# Side-chain preferences at the interface of a minibinder and a Rieske domain

The target is a Rieske domain-containing protein from Candidatus Marsarchaeota, with the sequence: MCTFVRVCSIDELEVDSPFHFERDGRHYIIVRKPYGVFALDGICTHEYAELWRGFVTDDVVTCPLHLSQFNIRTGEVVTPPAEQPLRVYSVEIRGGEVWADLG

The starting design is an 81-residue minibinder: GVEEKARELFKKFNADDSISEEEIDELAKMVAILYEAKEDPEKVQDQFEEIRDFIKRKSKSREKEKQADKILTRVTRLLIQ

This is the structural model for those sequences.
């Protein structure tokens, strides 16, 4: 079953500024880089923290609570205290619109 | 205290003058507030958002903004861990 949903216009995404998207009670971040657009879980896996309020530097997002760091391309933990990766979602750009397979 | 240590770390990591001396003084105060709030997750996230907004307002270029974000992360990690 296809679960691609429209998230936003690409023009709403500032490079290295995590964009918050909420659907059906779940939170996500969208990260734009010069080389691509990435969609990940928006809640830190260590403790309940909102990753869209954090920082994106280089290829990582930094949690604004205990500074866990996750690779934005793979969701893998780069820096503890988090131990579990973020889920990563497929993204497609369709006519200037960002679509993500959240299912 | 924490504010003075934060100021010293900001100065140490600010080799290319990405942030001004006045901005370092404000950032050190804001990190000290972050440290005092560390037991309250919502206040910590609020304070990080305040610091991020300050950096975005004060940075002279996107490159300087990115460098400031990296410096902030290094300083905060050394002080809060």
């Amino acid at each position: 079953m296809c679960t691609f949903v429209r998230v936003c216009s690409i023009d709403e995404l500032e490079v290295d500024s995590p964009f918050h998207f909420e659907r059906d009670g779940r939170h996500y971040i969208i990260v734009r880089k010069p080389y691509g657009v990435f969609a990940l879980d928006g809640i830190c896996t260590h403790e309940y923290a909102e990753l869209w309020r954090g920082f994106v530097t280089d290829d990582v997002v930094t949690c604004p609570l205990h500074l866990s760091q996750f690779n934005i391309r793979t969701g893998e933990v780069v820096t503890p205290p988090a131990e579990q990766p973020l889920r990563v979602y497929s993204v497609e750009i369709r006519g200037g619109e960002v679509w993500a397979d959240l299912g | 205290g924490v504010e003075e240590k934060a100021r010293e770390l900001f100065k140490k990591f600010n080799a290319d003058d990405s942030i001004s001396e006045e901005e370092i003084d404000e950032l050190a105060k804001m990190v000290a507030i972050l440290y005092e709030a560390k037991e309250d997750p919502e206040k910590v996230q609020d304070q990080f958002e305040e610091i991020r907004d300050f950096i975005k307002r004060k940075s002279k270029s996107r490159e300087k903004e990115k460098q400031a974000d990296k410096i902030l992360t290094r300083v905060t990690r050394l002080l809060i861990q």

All structures and binding outcomes here are predictions drawn from modelled interfaces, not measurements.

The binder meets the target with helices 3 and 4. On helix 3, Glu42, Asp46 and Glu49 form salt bridges with target Arg53, while Pro41, Val44, Gln45 and Phe48 cover a largely nonpolar surface made of target Ala49, Pro64, Leu65 and Leu67. Helix 4 runs past target Asp58, Thr57 and Phe55 and also reaches target Leu67.

Each round alters the best design so far, called the reference, and is judged against it. Target residues are always identified as such, and all others belong to the binder.

## Around target Leu67 and Arg53

Round 1 puts alanine in place of Thr76, and the variant is predicted to be a weaker binder than the reference. Thr76 rests against target Leu67, whereas the variant cannot be placed on the target with confidence. Alanine may be too short to reach the leucine. The starting design remains the reference.

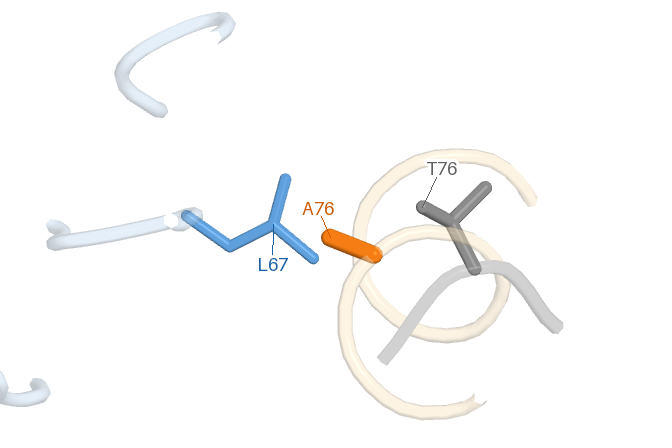
Alanine (new, orange) in place of Thr76 (old, gray) beside target Leu67 (blue), with the variant laid onto the earlier pose. Each close-up shows one of several predicted models, with close polar atoms joined by dashes; only those that persist from model to model count as bonds in the text.

For round 2, with tyrosine in place of Glu42 and leucine in place of Arg52, predicted binding is sharply down. In the reference, Glu42 pairs with target Arg53 and Arg52 lies against target Phe55. The variant has no reliable pose, and the loss cannot be divided between the two changes.

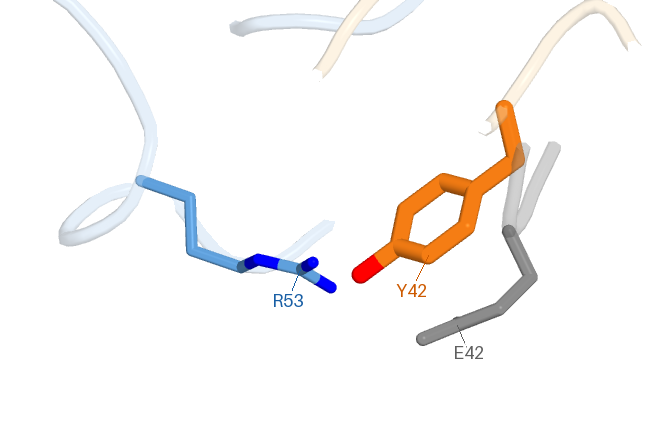
Tyrosine in place of Glu42 near target Arg53, superimposed on the earlier pose.

With asparagine in place of Phe48 in round 3, the binder is expected to hold the target less tightly. The phenylalanine ring covers target Pro64 and Leu67, and no dependable arrangement emerges without it. A small polar amide is presumably a poor partner for these hydrocarbon side chains.

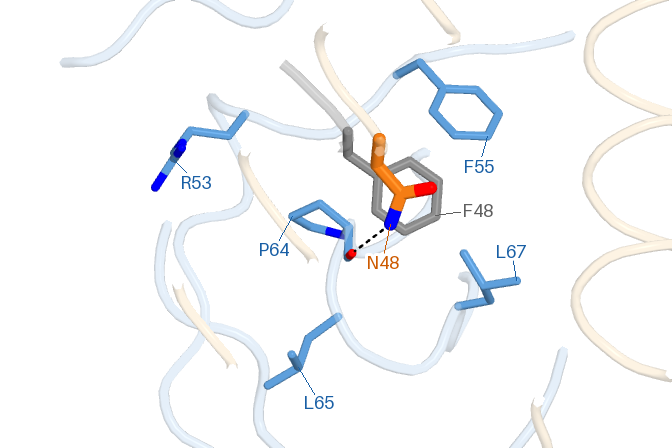
Asparagine in place of Phe48, with target Phe55, Pro64 and Leu67.

Round 4 has asparagine in place of Gln45 and aspartate in place of Glu49, and the variant is computed to be much weaker than the reference. Gln45 touches target Ala49 and Pro64 and hydrogen-bonds to the backbone of target Glu50, while Glu49 pairs with target Arg53. Each change keeps the functional group but removes a methylene, which suggests that reach matters, although the variant's pose is uncertain.

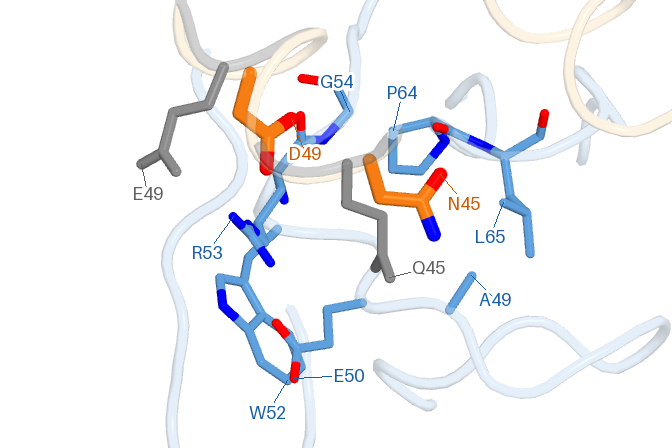
Asparagine in place of Gln45 and aspartate in place of Glu49, overlaid on the earlier pose near target Ala49, Glu50, Arg53 and Pro64.

The prediction for round 5, tyrosine in place of Asp46 and isoleucine in place of Leu72, is a steep fall in binding. Asp46 forms a salt bridge with target Arg53, and Leu72 has no lasting contact with the target. Either the missing charge or altered packing within the binder could be responsible, and there is no trustworthy pose to decide between them.

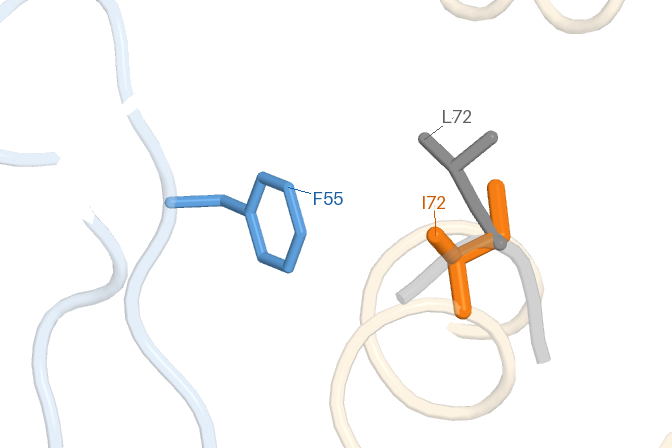
Isoleucine in place of Leu72, shown with target Phe55.

## The nonpolar surface and its flanks

With aspartate in place of Glu39 and isoleucine in place of Thr76 in round 6, the binder is predicted to bind more tightly. Position 39 lies in a loop and makes no consistent target contact before or after. Ile76 meets target Leu67 as threonine does, but with a larger, wholly nonpolar side chain. That is the likelier source of the gain, though it is not tested alone. Both changes enter the reference.

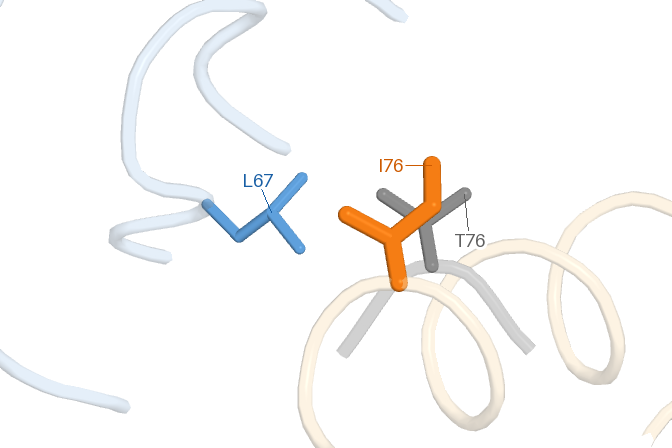
Isoleucine in place of Thr76, beside target Leu67.

Round 7 puts leucine in place of Val44 and glycine in place of Asp46, giving a variant modelled as weaker than the new reference. Val44 sits against target Leu65, and Asp46 pairs with target Arg53. The new contacts cannot be assigned reliably. Glycine removes the charge and tends to destabilize helices, while leucine may fit differently, so either could contribute.

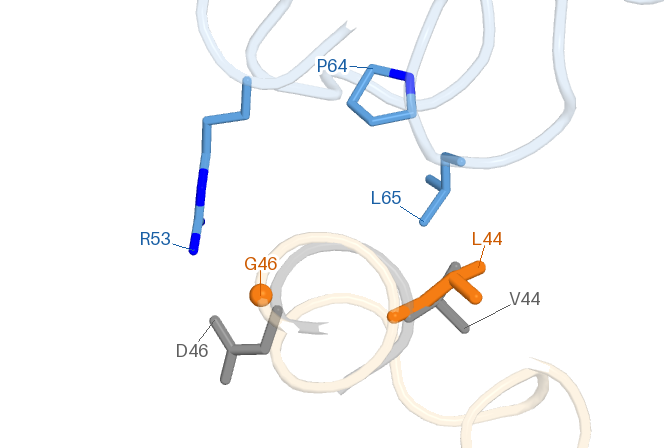
Leucine in place of Val44 and glycine in place of Asp46, with target Arg53, Pro64 and Leu65.

For round 8, aspartate in place of Phe48 and tryptophan in place of Glu49, computed binding is far lower. In the reference, Phe48 contacts target Phe55, Pro64 and Leu67, and Glu49 bridges to target Arg53. The variant finds no convincing pose, plausibly because it offers a charge to the nonpolar patch and a bulky neutral ring to the arginine.

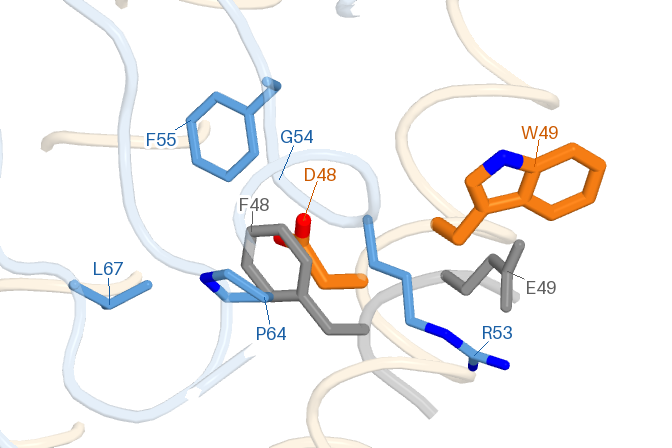
Aspartate in place of Phe48 and tryptophan in place of Glu49, with target Arg53, Phe55, Pro64 and Leu67.

With glutamate in place of Thr73 and lysine in place of Val75 in round 9, the binder is expected to bind much less tightly. Thr73 only grazes target Phe55, Thr62, Leu67 and Gln69, and Val75 has no regular partner on the target. These sparse contacts do not explain the loss, and the variant's placement is unresolved. The round 6 design stays the reference.

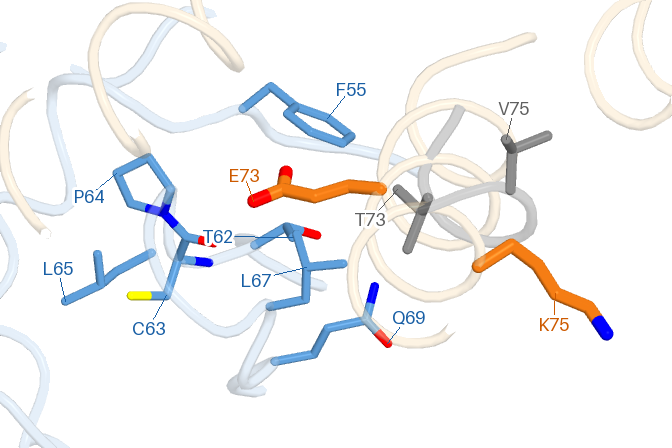
Glutamate in place of Thr73 and lysine in place of Val75, set onto the earlier pose near target Phe55, Thr62, Leu67 and Gln69.

## Helix 4 and the rim of the site

Round 10 puts tyrosine in place of Asp69, and the variant is predicted to be a far stronger binder than the reference. Both side chains lie against target Phe55 and Thr57, but an aromatic ring probably suits this strand surface better than a carboxylate, which is costly to shield from water.

The modelled contacts also shift elsewhere. Arg52 gains hydrogen bonds to the backbone of target Trp52 and Gly54 and settles against target Arg53. Lys66 loses its salt bridge to target Asp16, and Lys70 its contact with target Thr57. The net gain follows from this single change, which is carried forward.

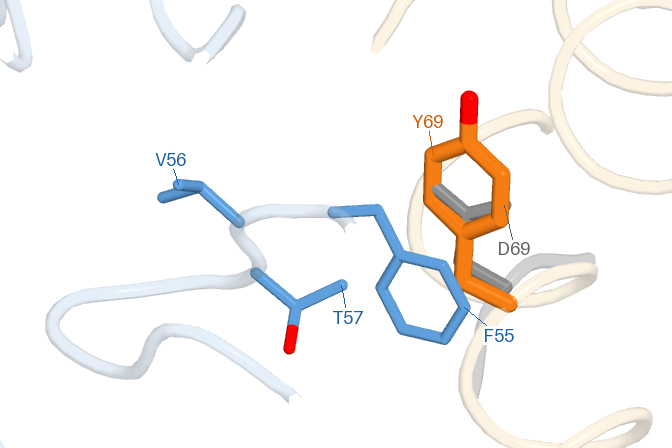
Tyrosine in place of Asp69, with target Phe55, Val56 and Thr57.

For round 11, methionine in place of Glu42 and glutamate in place of Gln81, predicted binding is about level. Met42 gives up the salt bridge to target Arg53, and Glu81 loses a faint contact with target His66. Lys66 moves from target Thr57 and Asp58 to target Asp16, while Lys70 regains target Thr57. The Glu42 bridge thus seems dispensable in this setting. Neither change is kept.

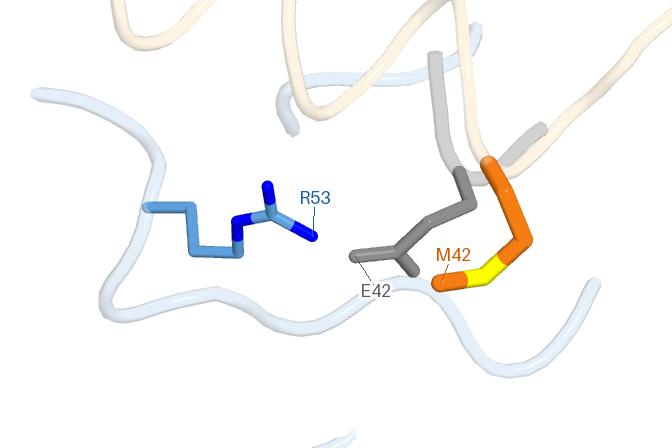
Methionine in place of Glu42, near target Arg53.

With lysine in place of Val44 in round 12, the binder is modelled as binding about as tightly as before. Lysine preserves the contact with target Leu65 and adds a hydrogen bond to that residue's backbone. Its methylene chain may stand in for valine, with the new bond offset by the cost of desolvating a charge. Val44 stays.

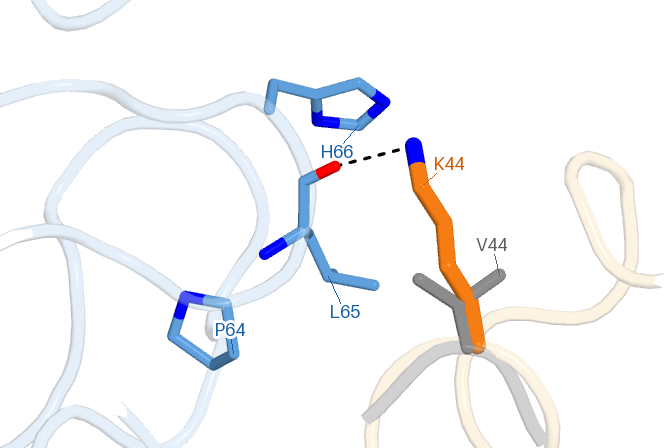
Lysine in place of Val44, with target Pro64, Leu65 and His66.

Round 13, with tyrosine in place of Lys56 and aspartate in place of Gln81, gives a variant expected to bind about as well as the reference. The salt bridge from Lys56 to target Glu14 gives way to a hydrogen bond and packing, and the light touch of position 81 on target His66 disappears. Lys66 trades target Asp58 for target Asp16, Lys70 picks up target Thr57, and Arg62 leaves target Val15. These exchanges may roughly cancel, and the reference is unchanged.

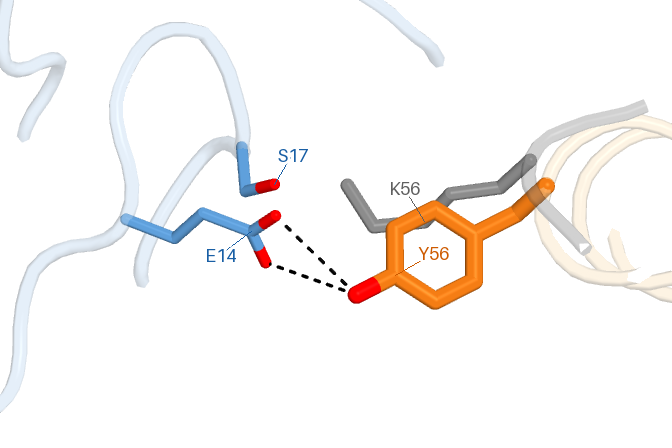
Tyrosine in place of Lys56, with target Glu14 and Ser17.

The prediction for round 14, arginine in place of Glu65 and glutamate in place of Thr73, is that binding rises. Glu65 has no stable target contact, whereas Arg65 forms a salt bridge with target Glu14. Glu73 replaces the threonine's marginal contacts with a hydrogen bond to target Gln69. Either may contribute, and both join the reference. Glu73 also features in round 9, so that loss may owe more to Lys75, although the surrounding sequence differs.

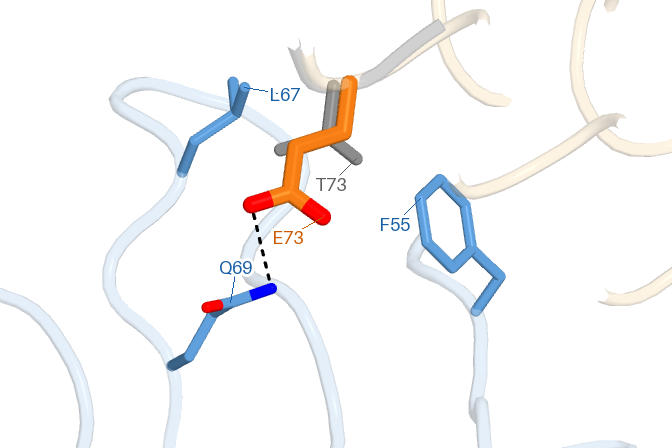
Glutamate in place of Thr73, with target Phe55, Leu67 and Gln69.

With tyrosine in place of Lys70 in round 15, the binder is computed to hold the target about equally well. Both residues lean on target Thr57, and a hydrogen bond to target Asp58 replaces the salt bridge. A neutral donor seems sufficient here, but the reference keeps its lysine.

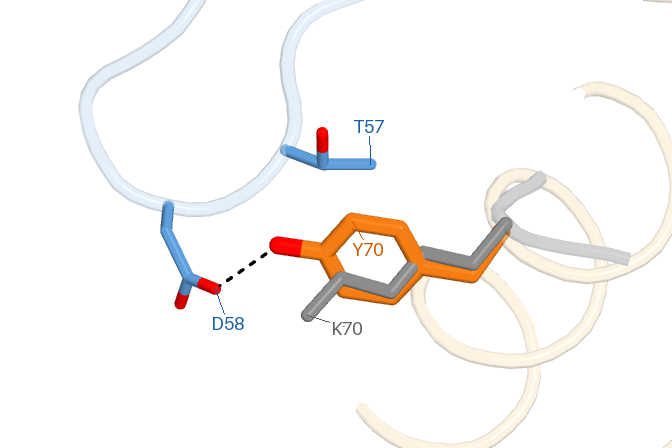
Tyrosine in place of Lys70, with target Thr57 and Asp58.

## Polar contacts from target Glu50 to Asp58

Round 16 puts tyrosine in place of Asp46 and aspartate in place of Glu49, and the variant is predicted to be far weaker than the reference. Both original residues form salt bridges with target Arg53. Tyr46 scarcely reaches it, and Asp49 touches it without pairing, while Phe48 loses contact with target Gly54. The lost bridges are a likely cause, though their shares are unknown, and a negative charge at position 49 apparently needs enough length to pair.

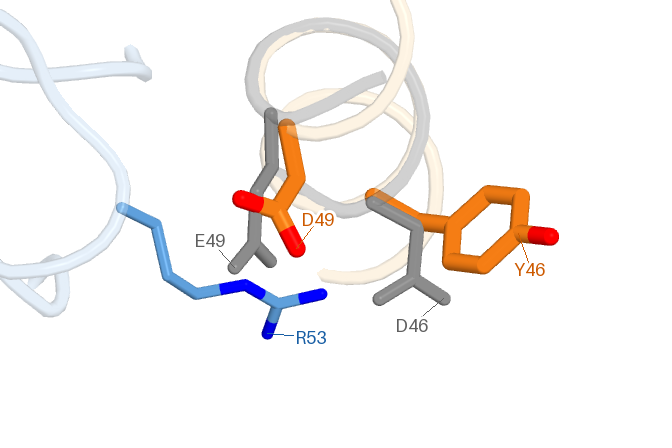
Tyrosine in place of Asp46 and aspartate in place of Glu49, around target Arg53.

For round 17, tyrosine in place of Gln45, modelled binding drops sharply. Tyrosine retains a hydrogen bond to the backbone of target Glu50 and contact with target Arg53 and Pro64. It leaves target Ala49 and adds packing against target Glu50 and Leu65. These contacts do not account for so large a loss, though the ring may fit poorly in a space suited to glutamine.

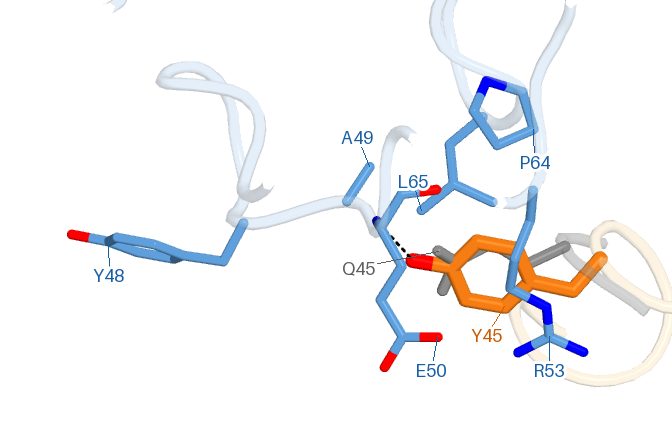
Tyrosine in place of Gln45, with target Ala49, Glu50, Arg53, Pro64 and Leu65.

With tyrosine in place of both Gln45 and Glu49 in round 18, the binder is expected to bind far less tightly than the reference. Tyr45 sits much as in round 17, but keeps the contact with target Ala49. Tyr49 no longer engages target Arg53, Glu42 loses its bridge to the same residue, and Pro41 parts from target Leu65. Because Tyr45 alone is already very costly, the effect of Tyr49 is unclear.

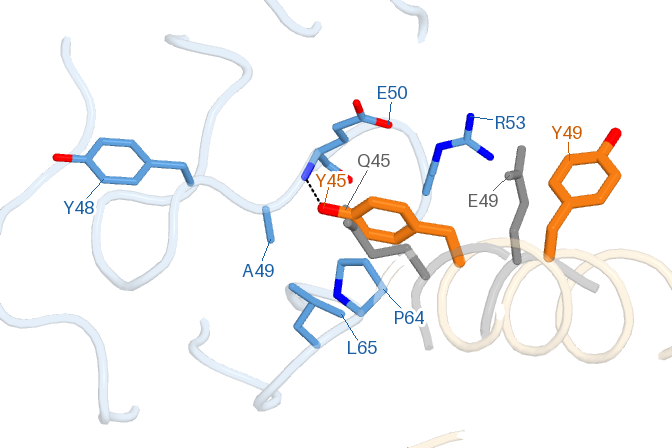
Tyrosines in place of Gln45 and Glu49, with target Ala49, Glu50, Arg53, Pro64 and Leu65.

Round 19 puts asparagine in place of Lys66, and the variant is predicted to be about as good a binder as the reference. Asparagine maintains contact with target Thr57 and exchanges the salt bridge to target Asp58 for hydrogen bonds to its side chain and backbone. Arg65 also gains a hydrogen bond to the backbone of target Val15. This edge seems to accept alternative polar arrangements, and the change is not adopted.

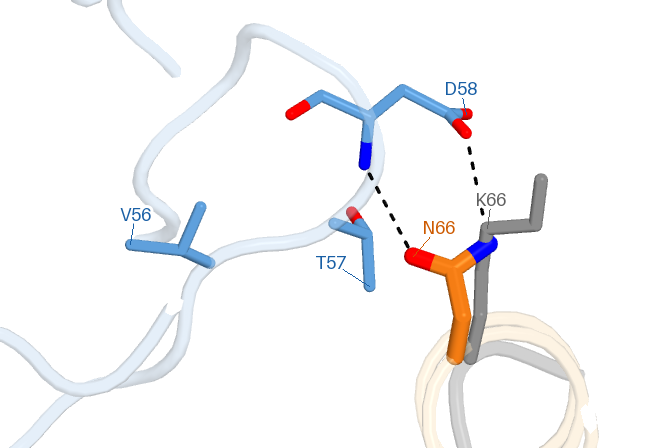
Asparagine in place of Lys66, with target Val56, Thr57 and Asp58.

## The interface as a whole

The best design overall is the one from round 14: GVEEKARELFKKFNADDSISEEEIDELAKMVAILYEAKDDPEKVQDQFEEIRDFIKRKSKSREKRKQAYKILERVIRLLIQ

It differs from the starting design by Asp39, Arg65, Tyr69, Glu73 and Ile76. It is predicted to bind far more strongly, and its interface is modelled with confidence.

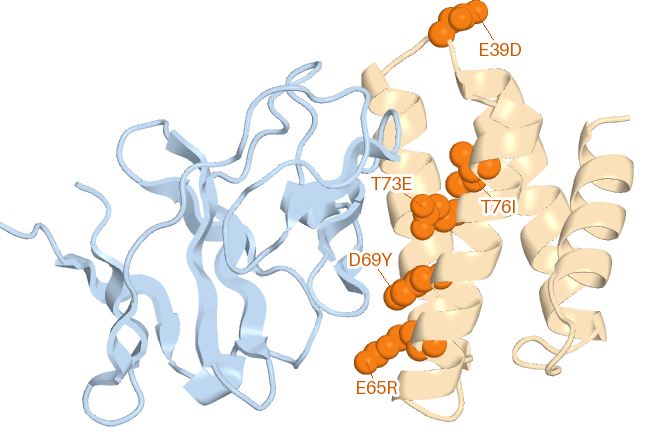
The final complex, with the target pale blue, the binder pale orange and the side chains that differ from the start as orange spheres.

The predictions favor substantial nonpolar cover over target Phe55, Pro64 and Leu67. The clearest support is for tyrosine over aspartate at position 69 and phenylalanine over asparagine at position 48. Position 76 appears to need more bulk than alanine, with isoleucine part of an improved pair.

Beside this patch, they favor glutamine at position 45, together with Asp46 and Glu49 facing target Arg53. Every variant that alters one of these fares worse, although neither acid is changed alone. Arg52, which bonds to the nearby target backbone, also seems worth retaining. On helix 4, Arg65 and Glu73 are favored jointly, as partners for target Glu14 and Gln69 respectively.

Positions 42, 44, 56, 66, 70 and 81 each accept at least one alternative with little predicted effect, and a new hydrogen bond there does not by itself bring a gain. What the predictions disfavor is a small or polar residue in place of the nonpolar cover, a tyrosine ring at position 45 and, more tentatively, lysine at position 75 or the shortening or removal of the acids at positions 46 and 49.